# Design review: a minibinder against Arthrobacter Rv2175c C-terminal domain-containing protein

The binder covered a surface made of a short hydrophobic stretch of helix, loops bearing aromatic side chains, and neighbouring strands. The target was the Rv2175c C-terminal domain-containing protein from Arthrobacter, possibly just one domain of it. All binding outcomes here rest on how the interface was rated in predicted structures, so neither structures nor outcomes were measured.

Target sequence: MNDRDTHQRHSSHPAAASRSVPSGKAAQALWQAMEKDGLYTITEAALRLGFGYGPNARASRLTGKGKVLAVKRGDKFLYPAFQFDEPGGRLLPAVKDVIRMGRSAGWTDEQVALWFYATNRSLRGKRPVEVRDDEEQLIGTAQKDMAG

Starting binder, 66 residues: MITIEELREAYKRNGGLYPVGTPESEREIEAMYEFLERKHEEAPFTGKSPDEILADNYLDFLEEQQ

In silico complex, binder last:
């Protein structure tokens, strides 16, 4: 067990994710892949979910408080795009469940985000983000990795 | 609890639904501040920067405003 930085008190066991989630230099390629897929500002995320103003603004289909990852990149907090169903303008149901599972296991939001991008043995080398629309497969993989 | 001035600065750095400096943005900031006061009463934001507080709560705030 090791406290990380003086300001990261909500999670006390970063090593809990170590077998499934790379750190340091190994994580850099995963961050780059995630950034290539998209990191949204709070404005961009809100507009894509249907909030905002204009003739076509519509109500969001958010269905679960506190179930969105926000990751720190530089001096900003950004929302990884993989969490959203672009055509539907809503949060993906299975992704929300995995986020809850990771937080319950003591993973940081950054560790959960990286887990989605790391190749996964249970997925025959695919990344969880590639199967994020397959609820049964995604949740089953997360159960194996995050439950212990 | 963050101050409303800290929240305005976080909006300048991170954005919101409306352009900074408009009446709409100021109304959003004031409404968000009230939302955050309620959330702080439920659970203090110990150890979080204004930017993190904004990002952690922004989408929940918008959903409540629907």
């Amino acid at each position: 067990m090791n406290d990380r930085d003086t300001h990261q008190r909500h999670s006390s066991h970063p090593a809990a994710a170590s077998r499934s989630v790379p750190s340091g230099k190994a994580a850099q390629a995963l961050w780059q892949a995630m950034e290539k897929d998209g990191l949204y500002t709070i404005t961009e995320a809100a507009l894509r979910l249907g909030f905002g103003y204009g003739p076509n603004a519509r109500a969001s289909r958010l269905t679960g408080k506190g179930k969105v990852l926000a990751v720190k990149r530089g001096d900003k907090f950004l929302y990884p795009a993989f969490q959203f169903d672009e055509p539907g303008g809503r949060l993906l149901p299975a992704v929300k469940d995995v986020i809850r599972m990771g937080r319950s296991a003591g993973w940081t939001d950054e560790q959960v985000a990286l887990w989605f991008y790391a190749t996964n043995r249970s997925l025959r080398g695919k990344r969880p983000v590639e199967v994020r629309d397959d609820e049964e497969q995604l949740i089953g993989t997360a159960q194996k990795d995050m439950a212990g | 609890m963050i101050t409303i001035e800290e929240l305005r600065e976080a909006y300048k750095r991170n954005g919101g639904l409306y352009p900074v400096g408009t009446p709409e943005s100021e109304r959003e900031i004031e409404a968000m501040y009230e939302f955050l006061e309620r959330k702080h009463e439920e659970a203090p934001f110990t150890g979080k920067s204004p930017d993190e507080i904004l990002a952690d709560n922004y989408l929940d705030f918008l959903e409540e405003q629907q």

The binder's third helix supplied most of the starting contacts, lying across target I42, L49, F51, V68, F77 and Y79. The end of its first helix and the following loop reached target K76, T43, A46 and Y53. At each step a script changed the best design so far, called the parent, and the result was compared with that parent.

## The third helix along the target's strands

Step 1 changed E to R at position 52, in the binder's third helix, and predicted binding was stronger. The glutamate had only rested against target F77. Arginine kept that contact, formed salt bridges with target D109 and E110, and hydrogen bonded to the backbone of target A70. Replacing a negative charge with a positive one near two acids was the likely benefit. Elsewhere, binder N14 gained contact with target I42, while binder R13 lost its backbone hydrogen bond to target K76. This design became the parent.

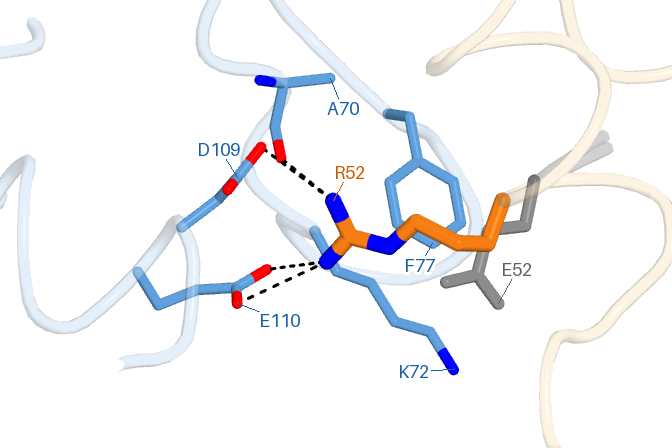
E to R at position 52 near target A70, F77, D109 and E110, with the old side chain in gray, the new one in orange and target residues in blue. Only one of the repeated predictions is pictured each time, with dashes for its possible hydrogen bonds; only those that persist from model to model count as bonds in the text.

In step 2, L to E at position 59 was predicted to be strongly deleterious. The leucine, further along the same helix, had nestled among target A46, L49, V68 and Y79. With glutamate, the complex could not be modelled with confidence, so there were no new contacts to interpret. Burying a charge among such hydrophobic neighbours was probably too costly, and leucine stayed.

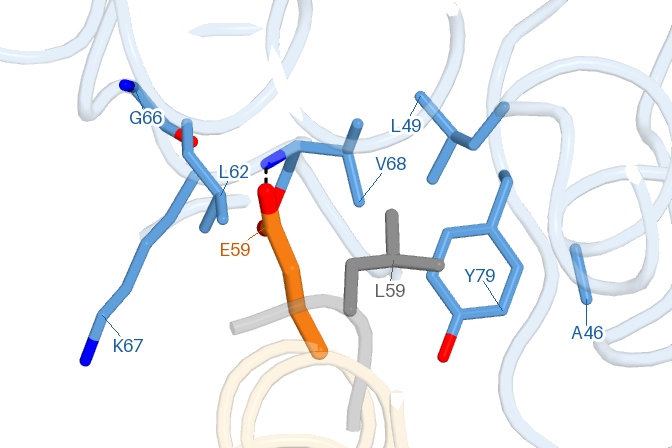
L to E at position 59, with target A46, L49, V68 and Y79.

## The end of the first helix

Step 3 changed N to W at position 14, and predicted affinity was far lower. Asparagine had touched target I42, and tryptophan reached both I42 and F77. Nearby, binder L17 traded target A46 for Y53. The large, rigid ring may have displaced the adjoining loop, at a cost its added contact could not repay. The parent was kept.

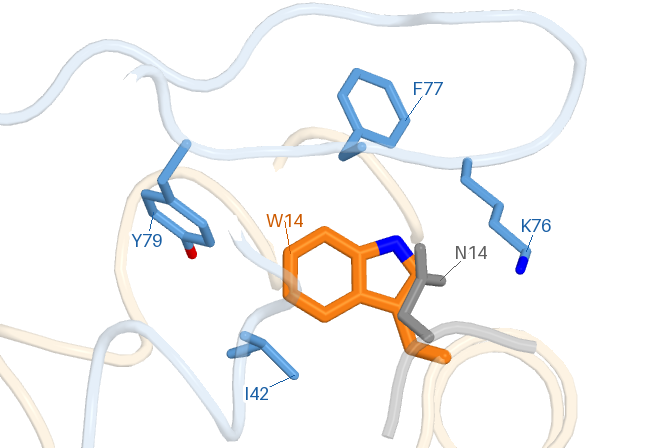
N to W at position 14, with target I42, K76, F77 and Y79.

## The second and third helices

Step 4 combined M to F at position 32 with E to Q at position 63, and the design was predicted to bind better. Position 32, in the second helix, had no consistent target contact with either side chain. Near the end of the third helix, E63 had lain against target K65, whereas Q63 lay against target F51 and L62 and hydrogen bonded to the latter's backbone. Binder L54 lost contact with target I42. A neutral amide plausibly suited those nonpolar neighbours better than an acid, but neither change was tested alone, so the credit could not be assigned. Both were carried into the new parent.

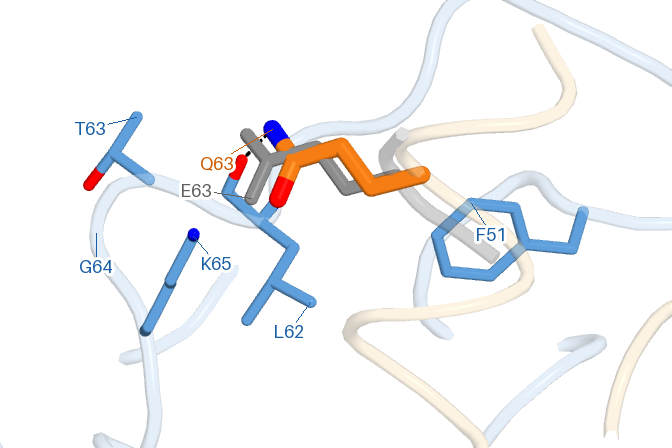
E to Q at position 63, with target F51, L62 and K65.

Step 5 made A to W at position 55 and D to W at position 60, both in the third helix, and predicted binding was much weaker. A55 had sat against target F77, with a backbone hydrogen bond to target Y79. Tryptophan retained both and spread onto target T41, I42, A70, L78 and Y79. D60 had only grazed target L62 and G66, while W60 leaned on target K65, and binder L54 regained target I42. Despite the added contact, one or both rings may have been too large for the helix to seat well. Neither change was kept.

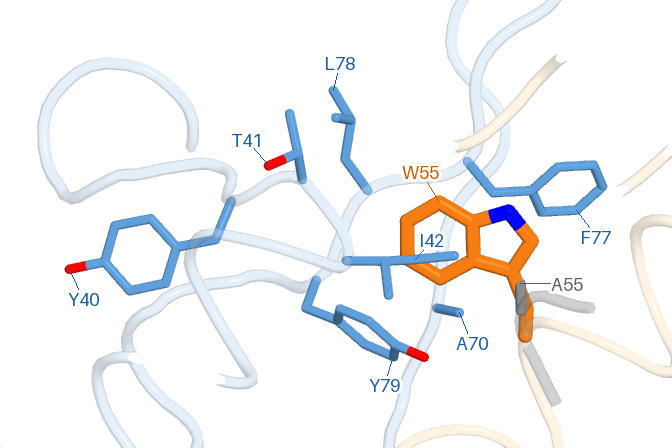
A to W at position 55, with target T41, I42, A70, F77, L78 and Y79.

## The loop after the first helix and the target's aromatic residues

Step 6, G to V at position 15, lowered predicted affinity. Both residues only brushed target I42 and T43, but with valine, binder L17 lost contact with target G52. Glycine can adopt backbone angles that branched valine resists, so the loop's shape may have suffered. Glycine stayed.

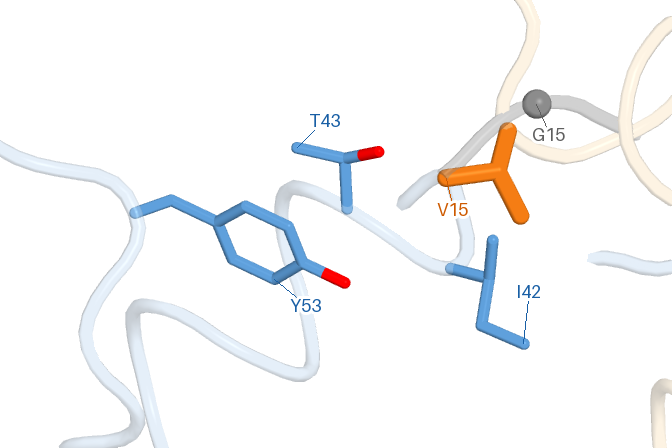
G to V at position 15, with target I42, T43 and Y53.

Step 7 paired L to I at position 17 with R to L at position 52, and the pair was predicted to be deleterious. In the loop, leucine had fitted against target A46, F51 and G52, whereas isoleucine, which branches closer to the backbone, only skimmed these and Y53. At position 52, leucine still touched target F77 but lost both salt bridges and the hydrogen bond to target A70. Either loss could have explained the result, and both changes were dropped.

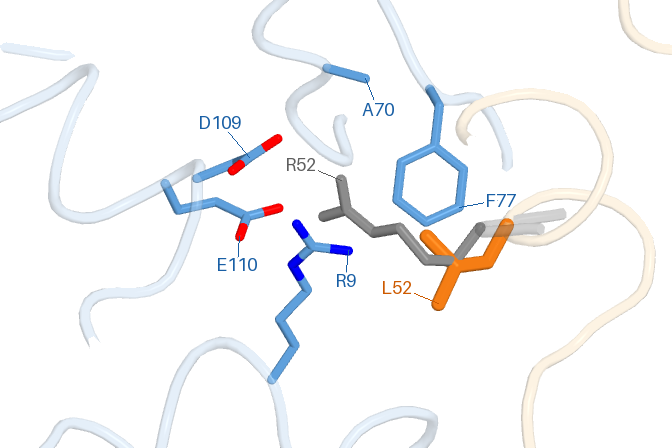
R to L at position 52, with target A70, F77, D109 and E110.

For step 8, Y to H at position 18 and S to G at position 49, predicted binding was about the same. Histidine lay against target Y53 as tyrosine had, suggesting that a smaller ring could serve. S49, in the loop before the third helix, had made only glancing contact with target F77, and glycine made none consistently. The parent remained.

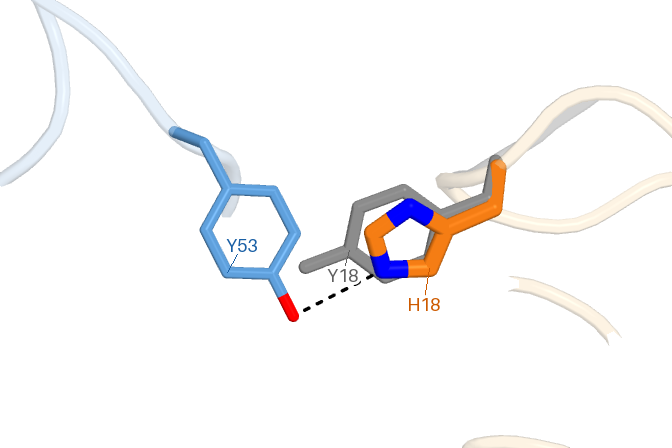
Y to H at position 18, with target Y53.

## The third helix at target I42 and the acidic pair

Step 9 changed Y to F at position 58, and the design was predicted to bind worse. Both rings packed against target I42, so the contacts did not explain the cost of removing the hydroxyl. Tyrosine was retained.

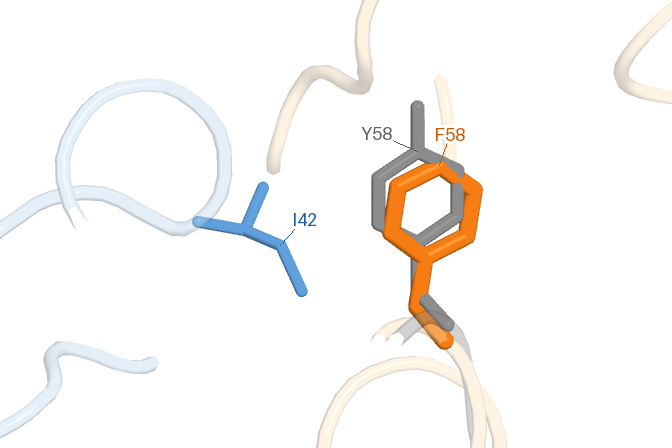
Y to F at position 58, with target I42.

In step 10, R to K at position 52 was predicted to be neutral. Lysine kept the contact with target F77 and the salt bridge to D109, though not the bridge to E110 or the hydrogen bond to A70. This suggested that a long, positive side chain mattered more than arginine's full set of bonds. The parent kept arginine.

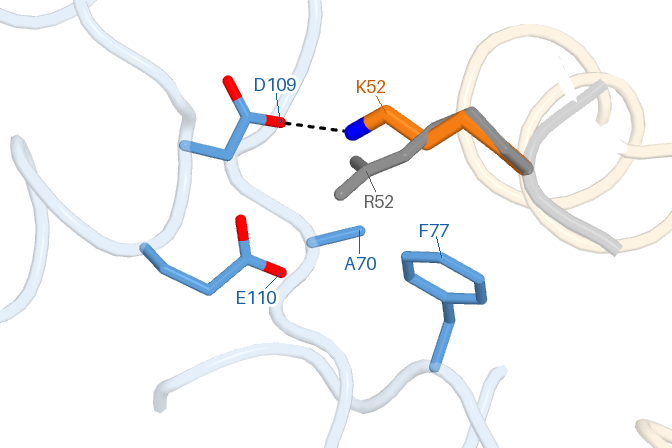
R to K at position 52, with target A70, F77, D109 and E110.

Predicted affinity fell with step 11, Y to K at position 58. Lysine also reached target I42, so the contacts again offered no explanation. Since both phenylalanine and lysine fell short, the position may have needed ring and hydroxyl together. The change was discarded.

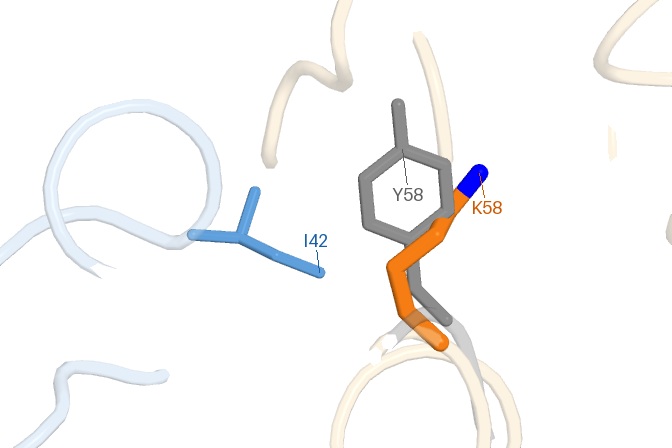
Y to K at position 58, with target I42.

Step 12 joined Y to W at position 18 with R to N at position 52, and predicted binding was weaker. Tryptophan preserved the contact with target Y53, which binder L17 now touched too. Short, uncharged asparagine kept target F77 but lost the bonds to A70, D109 and E110. The missing charge fitted the pattern at position 52, although tryptophan could have contributed. Neither change went forward.

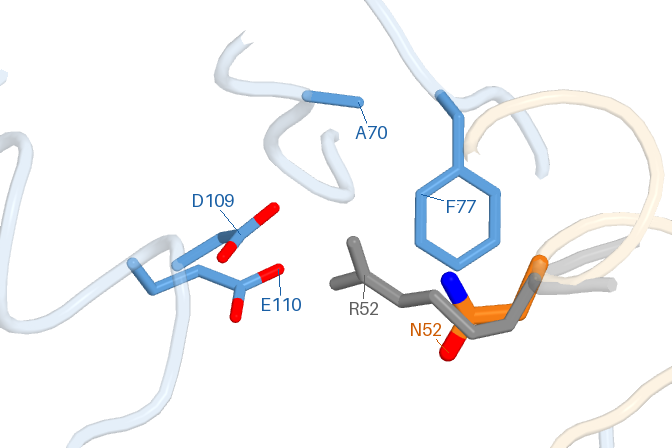
R to N at position 52, with target A70, F77, D109 and E110.

## The binder's C-terminal end at target F51

Step 13, Q to V at position 66, left predicted affinity essentially unchanged. The terminal glutamine had touched target F51 and S60 and hydrogen bonded to the S60 backbone. Valine kept only F51, and binder Q63 also lost its hydrogen bond to target L62. These peripheral bonds apparently added little, perhaps because water competes for them. The parent stood.

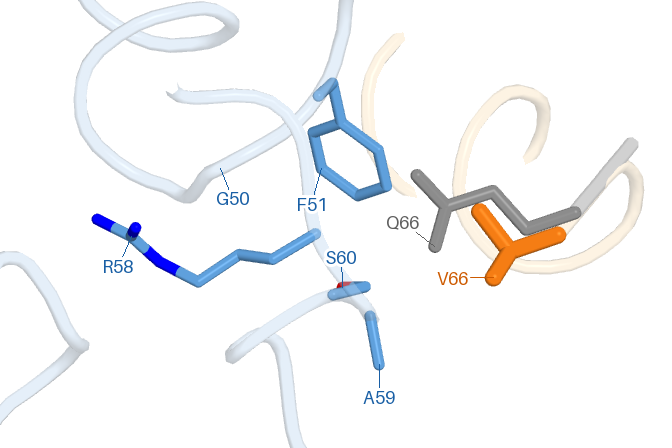
Q to V at position 66, with target F51, A59 and S60.

With L to Y at position 62 in step 14, the design was predicted to bind far worse. The binder's leucine had packed against target F51, but tyrosine met target A46 instead. Binder L17 lost target G52, and binder Y18 lost target Y53. The longer aromatic side chain may have intruded on the space used by the binder's loop, disturbing both elements. Leucine was kept.

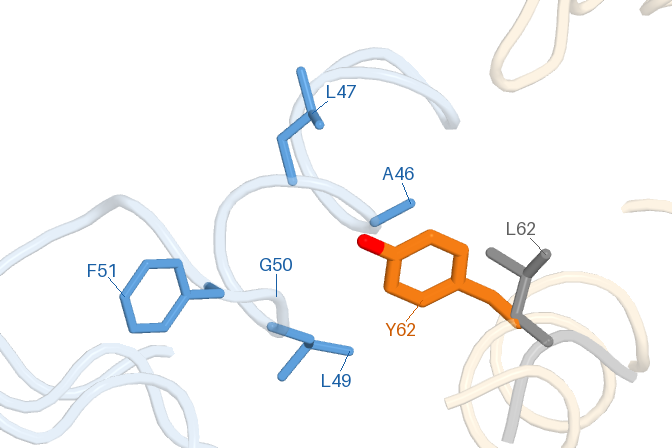
L to Y at position 62, with target A46, L49 and F51.

## Where the first and third helices met target F77

Step 15 changed N to Q at position 14 and was predicted to be beneficial. Asparagine had reached only target I42. Glutamine, one carbon longer, packed against target I42, K76 and F77 and hydrogen bonded to the backbones of target D75 and F77. Binder R13 also recovered its backbone hydrogen bond to target K76. Tryptophan had reached F77 too, so the advantage probably lay in a slim, flexible side chain that could pair with exposed backbone. This design became the parent.

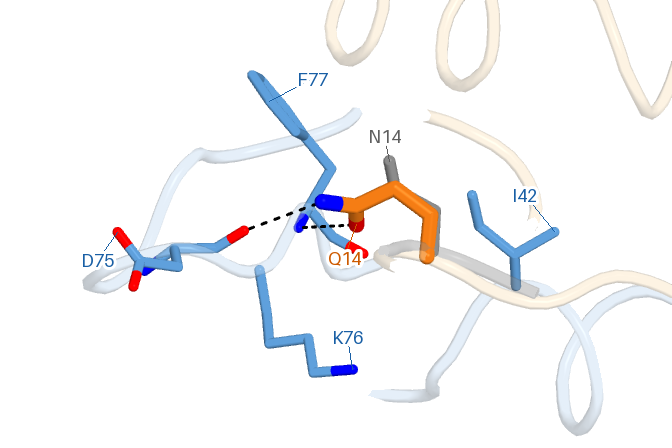
N to Q at position 14, with target I42, D75, K76 and F77.

Step 16 made G to S at position 15 and A to W at position 55, and predicted affinity dropped sharply. The binder shifted on the target. Serine touched target K76, where glycine had grazed I42 and T43. Tryptophan lay against target I42 and F77 without alanine's backbone hydrogen bond to Y79. Binder L17 and L59 gained target I42, but L17 lost target A46, and the hydrogen bonds from binder R13 to target K76 and binder Q14 to target D75 disappeared. Both positions had fared poorly with larger residues before, so either change could have been responsible. Both were rejected.

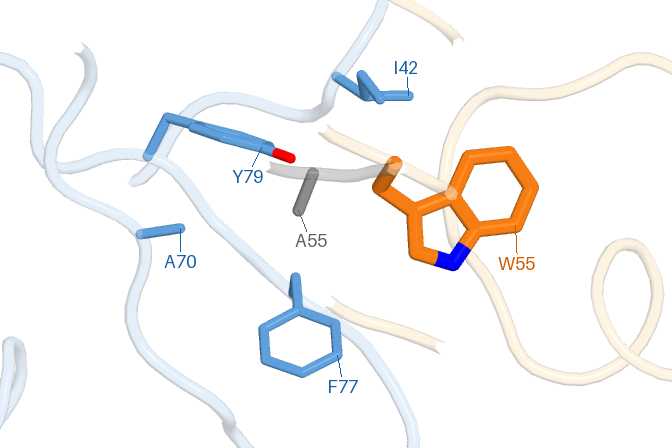
A to W at position 55, with target I42, A70, F77 and Y79.

## What the target wanted

The best design came from step 15. It carried N to Q at position 14, M to F at position 32, E to R at position 52 and E to Q at position 63. It was predicted to bind far better than the start, and its interface was modelled with confidence.

Final binder: MITIEELREAYKRQGGLYPVGTPESEREIEAFYEFLERKHEEAPFTGKSPDRILADNYLDFLQEQQ

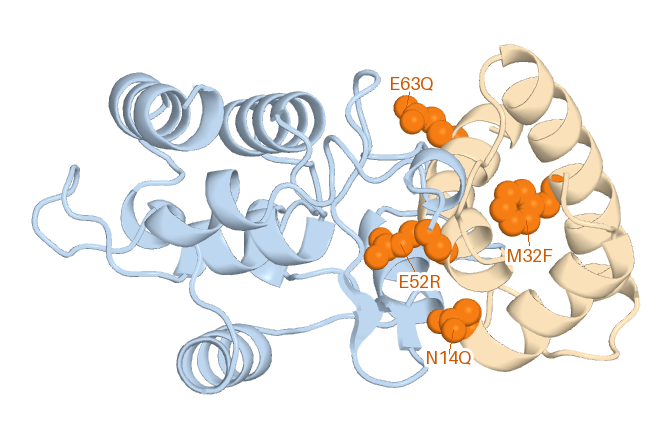
The whole final complex, with the target in pale blue, the binder in pale orange and the side chains that differ from the start as orange spheres.

The predictions favored a hydrophobic centre, with binder L59 among target A46, L49, V68 and Y79, binder L62 against target F51, and binder L17 over target A46, L47, F51 and G52. Around it, they favored arginine or lysine at position 52 facing the target's acidic pair, glutamine at 14 to meet the backbone of target D75 and F77, and tyrosine at 58 against target I42. Glutamine at 63 was supported only together with phenylalanine at 32. Position 18 appeared to accept histidine as well as tyrosine against target Y53, and position 66 tolerated valine.

The predictions argued against an acid at binder position 52 or 59, large aromatic residues at 14 or 62, and replacing glycine at 15. Alanine also looked safer at 55, though tryptophan there was only tried alongside other changes. Added bulk repeatedly brought new contacts along with weaker predicted binding, so what this surface appeared to want was close fit, complementary charge and an undisturbed binder loop.